# Side-chain swaps in a nanobody against NAD synthetase

The target was NAD synthetase from the Rhizobium/Agrobacterium group, possibly a single domain of it: MSWIYPADIEPTDYAGFVYRITNLVTGQMYIGRKYLWSKSKGKKAVQSKWQGYWGSSKELAADIKELGQDKFRREILAFYPTRAATNYAEVAYQMKLDVLTAKLEDGSFAYYNRNILARYFHKTAIDYAAGLVVRDVTGV

The starting nanobody, numbered sequentially along its chain, was: EVQLVESGGGLVQAGGSLGLSCSASGLTSRILIMGWYRQAPGKQREFVARITLIGVTKYADTVKGRFTISRDNAKNTVYLQMNSLKPEDTAVYYCSSFDDFARTYWGQGTLVTVSS

This is the structural model for those sequences.
Amino acid sequence: MSWIYPADIEPTDYAGFVYRITNLVTGQMYIGRKYLWSKSKGKKAVQSKWQGYWGSSKELAADIKELGQDKFRREILAFYPTRAATNYAEVAYQMKLDVLTAKLEDGSFAYYNRNILARYFHKTAIDYAAGLVVRDVTGV
Amino acid sequence: EVQLVESGGGLVQAGGSLGLSCSASGLTSRILIMGWYRQAPGKQREFVARITLIGVTKYADTVKGRFTISRDNAKNTVYLQMNSLKPEDTAVYYCSSFDDFARTYWGQGTLVTVSS
């Protein structure tokens, strides 16, 4: 299934986005990031294969294989002007949504996320404020 | 404020049927899962049934074949059709919902009494 985002936004105008993938069978979710552009041998950037990207979680990938892509929803939450802002935003979303500890109604873990690893600097946070939020999921 | 309101509880004789409904209001988010739990006096709350946004259902073994869960996504309403009721089904039935912020909401419950 295609990424869900506003039709009047051109994703390749940005460096990256933060996304949510939802298993519509179980309610489990995954918060990640994807860059729109890849570097090629230190030369001109090329557009990444973001349109077919389904995240990096092994458990999510196994469920997608078992259940089929039509049982999952891919939503872009916000676009960012730099890779650094995208990276910071991923962690900010993961922390705000409690992806390591949030539970489904039955007490099992609500997210596929297994870690949050990052070191960030004050300069990166300034660029995060310039992000284009297209679906607000933080509740703040 | 999100509120879940159950209705349809009451007294019914064994072998009878009863339909429960639950409406969610005050929503600021999408509801991914709606479900029913029940609690008999002196017992822990137990799972009865759930239904996801795309209609995938799950039932407790004790109610399979007798109870049917359904939902109306446009009305944010979940239903529980209970057939072939037994005295063991007597309990307070609670509606639940799980939204896409990973928050769970509970109704105040509706009493179902099944007499022999």

Every structure and binding outcome described here was predicted by computation, not measured.

## Step 1: D100T

Swapping D100 for threonine in CDR3 was expected to hurt binding. The aspartate had lain against the target's R20, holding it through a salt bridge and a backbone hydrogen bond. With threonine, the nanobody could not be placed reliably on the target, so no new contacts could be read. A short, branched, neutral side chain probably gave up the charge pairing without reaching any other partner. The starting sequence remained the working design.

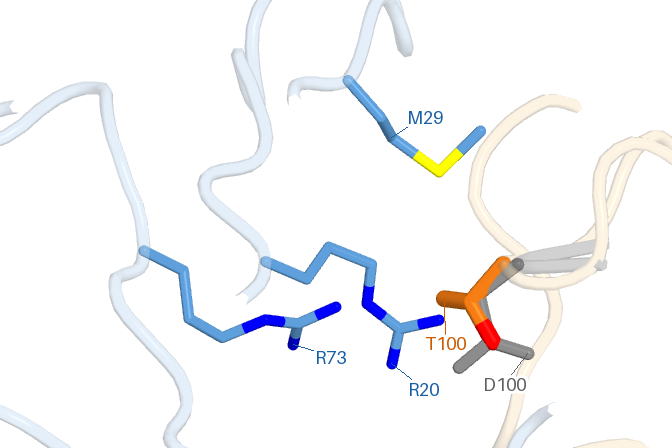
Close-up of D100T with target residues R20, M29 and R73, showing the old side chain in gray, the new one in orange and the target's residues in blue. Here and below, any dashes link polar atoms that lie close in one sampled model; some don't hold up in repeat predictions, and the text doesn't count them.

## Step 2: R30E

With R30E in CDR1, the modelled interface improved greatly. The original arginine had formed a salt bridge with the target's E75, but it also pressed against R73 and sat near R20 and R135, all positively charged like itself. Glutamate gave up the link to E75 and paired with R73 instead.

Reversing the charge probably turned repulsion into attraction. A salt bridge can be a poor bargain when the residue making it is surrounded by like charges. R30E entered the working design.

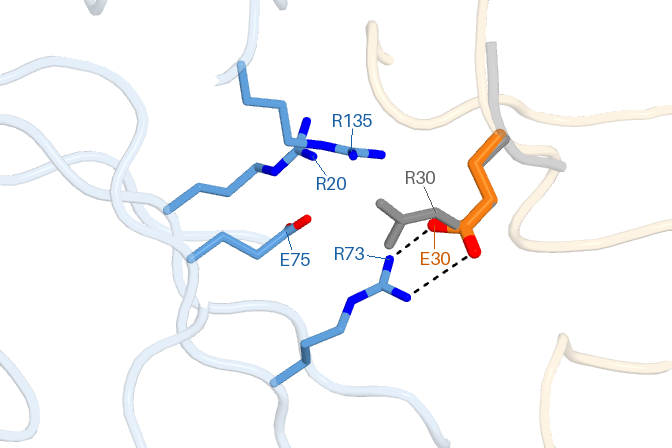
Close-up of R30E with target residues R20, R73, E75 and R135.

## Step 3: R50I

R50I, in CDR2, gave a poorer predicted binder. The arginine had only grazed the target's V25, T26 and E105, and isoleucine kept just a faint contact with E105. Such light contacts explained little, although losing a positive charge near the acidic E105 may have mattered, since charges attract even without touching. The working design kept R50.

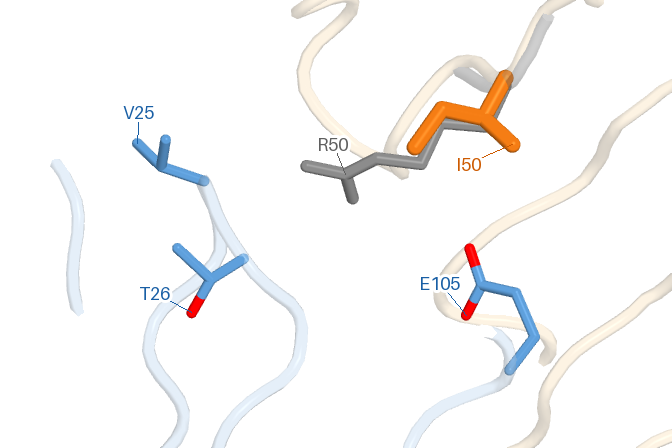
Close-up of R50I with target residues V25, T26 and E105.

## Step 4: F101L

The CDR3 swap F101L was predicted to be advantageous. Phenylalanine had rested against V137, T138 and G139 at the target's C-terminal end, whereas leucine rested against V137 alone. The contacts did not account for the gain, though a smaller, more flexible hydrophobic side chain may have fitted beside the valine more easily than a rigid ring. F101L was carried forward alongside R30E.

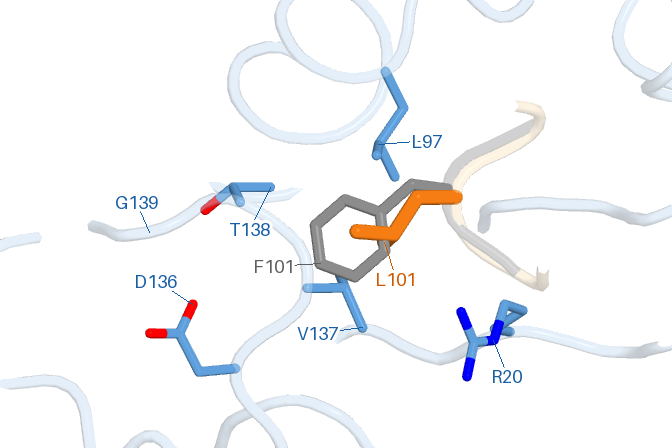
Close-up of F101L with target residues R20, L97, D136, V137, T138 and G139.

## Step 5: R50K+D100Q

Together, R50K and D100Q ranked higher than the working design. Where the arginine at 50 had merely brushed the target, lysine formed salt bridges with the acidic loop residues E105 and D106. At 100, glutamine lost the aspartate's salt bridges to the target's R20 and R135. It kept the packing and backbone hydrogen bond with R20, however, and added hydrogen bonds to R20, T22 and E75. The nanobody's L32 also settled against the target's G27.

Glutamine's amide can both donate and accept hydrogen bonds, which suits a strand surface of mixed charge, and it reaches farther than the threonine of step 1. Neither swap was tried alone, so the credit could not be divided. Both joined the working design.

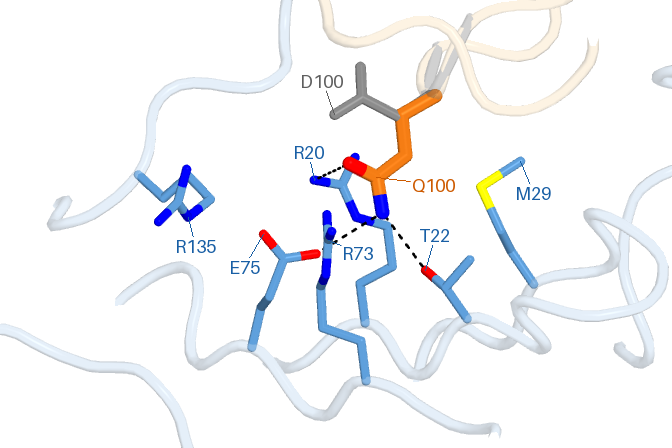
Close-up of D100Q with target residues R20, T22, M29, R73, E75 and R135.

## Step 6: I33H

I33H, in CDR1, was predicted to be tolerated, with no real change in rank. Isoleucine had lightly touched the target's T26, G27, L104 and E105. Histidine lay against E105 and hydrogen-bonded to it, and the nanobody's F98 gained contact with the target's G27. Meanwhile, the nanobody's K50 lost its salt bridges to E105 and D106. The gains and losses seemed to cancel, as can happen when neighboring side chains compete for one partner. I33 stayed.

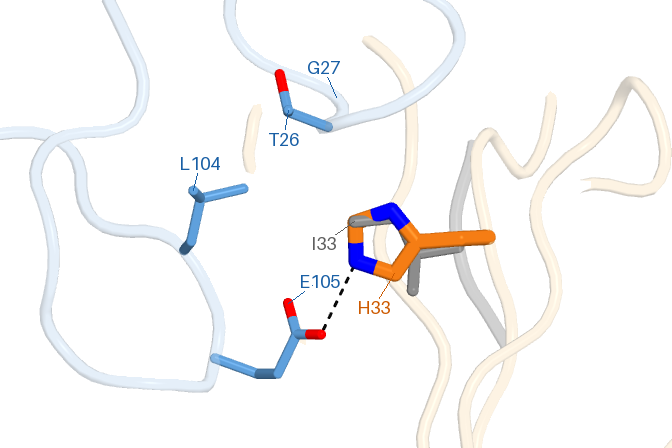
Close-up of I33H with target residues T26, G27, L104 and E105.

## Step 7: L53I

After L53I in CDR2, the design ranked about where it had before. Leucine had skimmed the target's L24 and R73, while isoleucine sat more firmly against L24. The two side chains are alike in size and hydrophobicity, and the closer contact apparently added little. The swap was not kept.

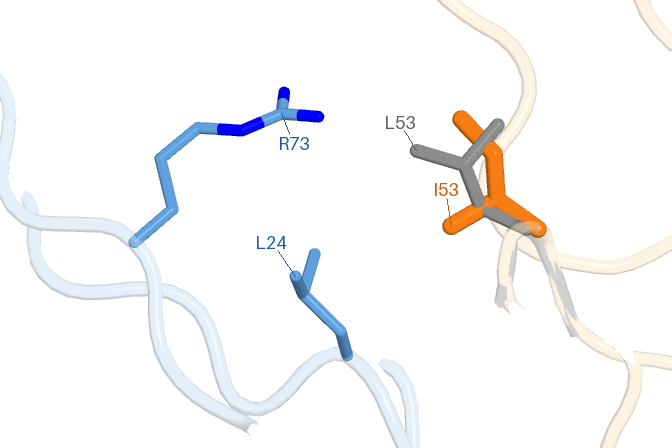
Close-up of L53I with target residues L24 and R73.

## Step 8: I54V+L101S

Combining I54V with L101S made the modelled interface deteriorate sharply. In CDR2, valine preserved the isoleucine's contact with the target's L24 and also reached V25. In CDR3, serine hardly met the target's V137, against which leucine had packed, and the nanobody's neighboring Q100 lost its backbone hydrogen bond to R20.

A small polar residue at 101 may have loosened this stretch of CDR3, but the shorter side chain at 54 could also have contributed. Neither swap was carried forward.

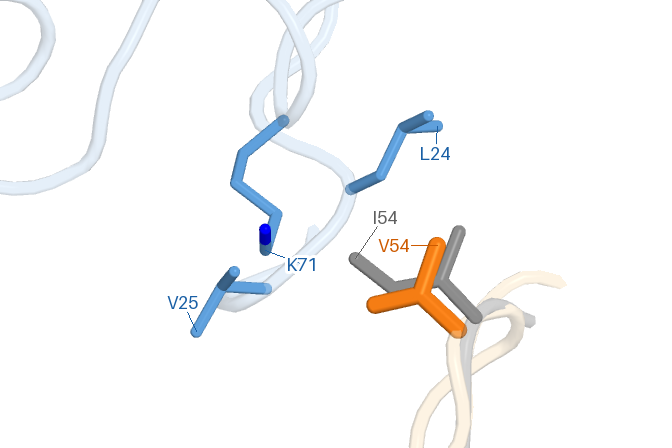
Close-up of I54V with target residues L24, V25 and K71.

## Step 9: V56L+F98S

The pair V56L+F98S was predicted to be severely damaging. V56, in CDR2, had rested on the target's V25, and F98, in CDR3, had lain against M29, L104 and A110. The variant had no dependable modelled position on the target.

Serine could hardly cover a hydrophobic patch as an aromatic ring does, making F98S a plausible cause. Yet the larger leucine at 56 might also have crowded V25, and the two effects could not be separated. The working design kept V56 and F98.

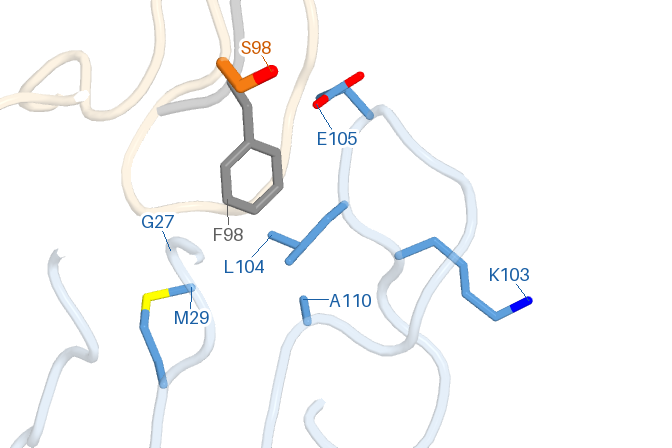
Close-up of F98S with target residues G27, M29, K103, L104, E105 and A110.

## Step 10: G55D

G55D, in CDR2, left predicted binding essentially unchanged. Neither glycine nor aspartate made a consistent contact with the target, so the added charge presumably had nothing to attract or repel at close range. G55 was retained.

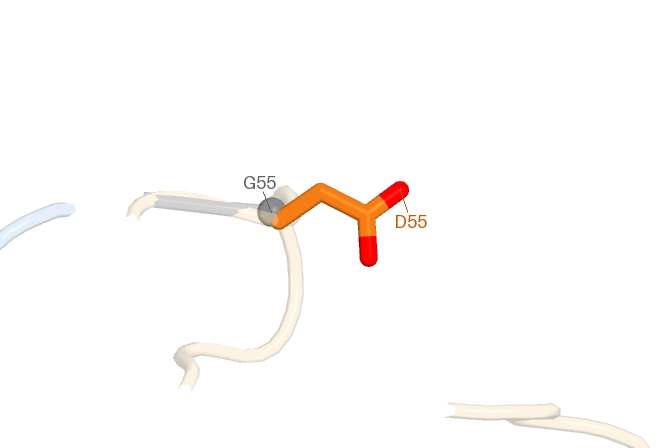
Close-up of G55D, with no target residue near enough to be drawn.

## Step 11: T52S

The CDR2 swap T52S was expected neither to help nor to hurt. Like threonine, serine hydrogen-bonded to the backbone of the target's L24 and lay against V25. Nearby, the nanobody's I33 gained packing with T26 and G27, and its I54 with K71, without lifting the rank. The hydroxyl group shared by both residues seemed to matter more than threonine's extra methyl. T52 remained in place.

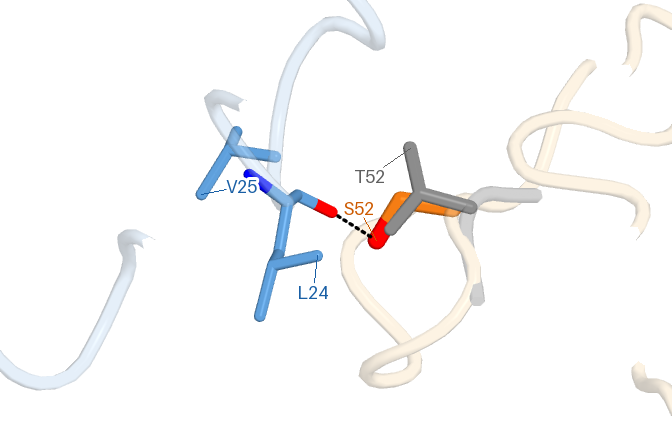
Close-up of T52S with target residues L24 and V25.

## Step 12: I33S

I33S ranked lower than the working design. Of the isoleucine's light contacts with the target's T26, G27, L104 and E105, serine kept only the last. Losses also appeared elsewhere: the nanobody's L32 left G27, its K50 lost the salt bridge to D106, and its Q100 lost a hydrogen bond to R20.

Since the bulkier histidine had been tolerated, position 33 may have needed enough volume to support the residues around it. The swap was dropped.

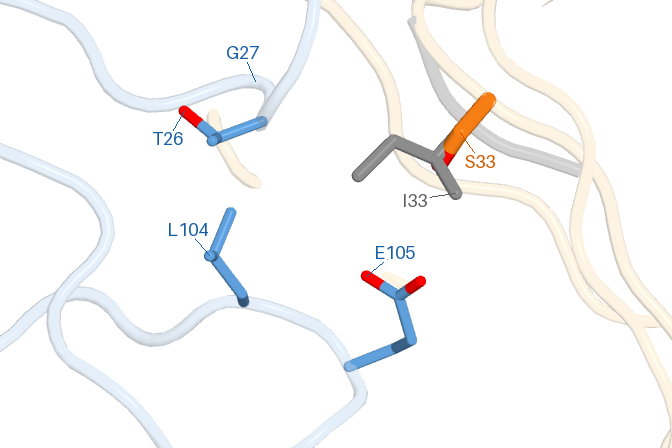
Close-up of I33S with target residues T26, G27, L104 and E105.

## Step 13: I54T

With I54T, the nanobody became a much poorer predicted binder. Threonine still packed against the target's L24, as isoleucine had, so the contacts did not explain the drop. A smaller, more polar side chain may have covered that leucine less well. The valine of step 8 was also smaller than isoleucine, although its own effect was never isolated. The working design kept I54.

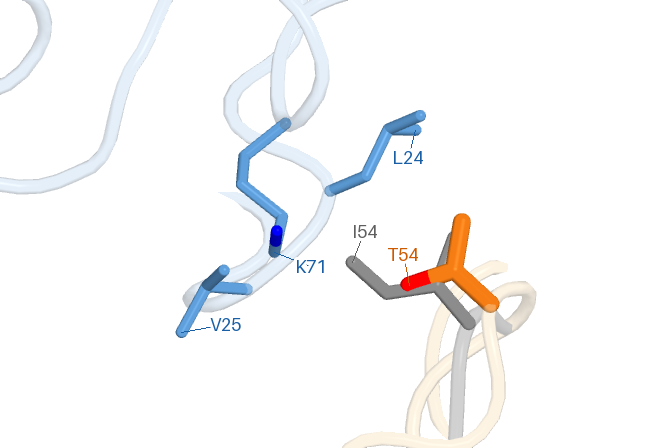
Close-up of I54T with target residues L24, V25 and K71.

## Step 14: E30F

E30F was expected to hurt binding badly. It removed the glutamate that had formed a salt bridge with the target's R73, and the resulting complex was too uncertain for its contacts to be read. A bulky, neutral ring offered no negative charge to the target's cluster of arginines. Together with step 2, this suggested that the site favored an acidic residue, and E30 stayed.

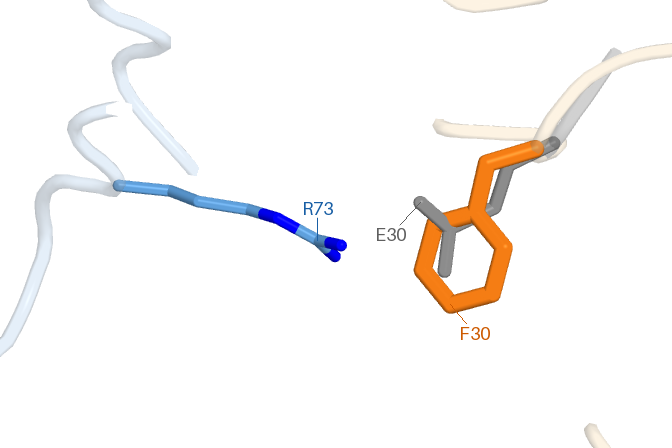
Close-up of E30F with target residue R73.

## Step 15: T104K

On swapping T104 for lysine in CDR3, the modelled interface deteriorated greatly. Threonine had lain against the target's E105. Lysine did so too and added a hydrogen bond to the backbone of the target's L104, but it formed no salt bridge, and the nanobody's framework residue Y37 lost its contact with E105.

The long side chain may have disturbed a loop already engaged by the nanobody's Y37 and K50, though the contacts only partly explained so large a drop. T104 was retained.

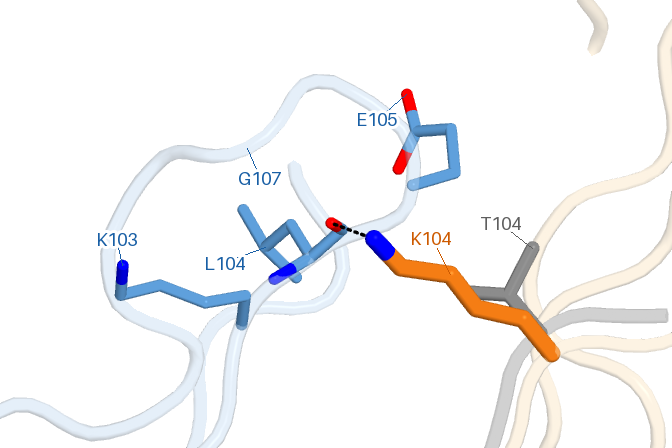
Close-up of T104K with target residues K103, L104, E105 and G107.

## The resulting design

The best design was the one reached in step 5, carrying R30E+R50K+D100Q+F101L. It ranked far higher than the starting nanobody, and its interface was predicted with confidence.

Its sequence was: EVQLVESGGGLVQAGGSLGLSCSASGLTSEILIMGWYRQAPGKQREFVAKITLIGVTKYADTVKGRFTISRDNAKNTVYLQMNSLKPEDTAVYYCSSFDQLARTYWGQGTLVTVSS

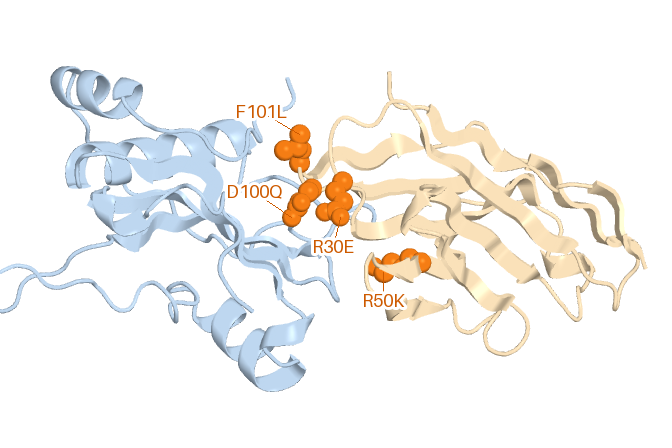
The whole final complex, with the target in pale blue, the nanobody in pale orange and the side chains that differ from the start as orange spheres.

## What the predictions favored for this target

The predictions favored matching the target's charged patches: an acidic residue at nanobody position 30 facing R73, and a lysine at 50 facing E105 and D106. At 100, they favored glutamine, which could hydrogen-bond across the target's R20, T22 and E75, although K50 and Q100 were only assessed together.

Hydrophobic side chains carried much of the remaining modelled interface. The nanobody's I54 and V56 lay against the target's L24 and V25, its F98 against M29, L104 and A110, and its L32 against T22 and G27. Leucine was preferred to phenylalanine at 101, beside the target's V137. A small hydroxyl-bearing residue suited 52, some bulk suited 33, and the nanobody's Y37 and T104 flanked the target's E105. The swaps tried at 53 and 55 made little difference.

The predictions disfavored arginine or phenylalanine at 30, serine at 33, isoleucine at 50, threonine at 54 or 100, and lysine at 104. Serine at 98 or 101 also looked risky, though each appeared only in a paired swap.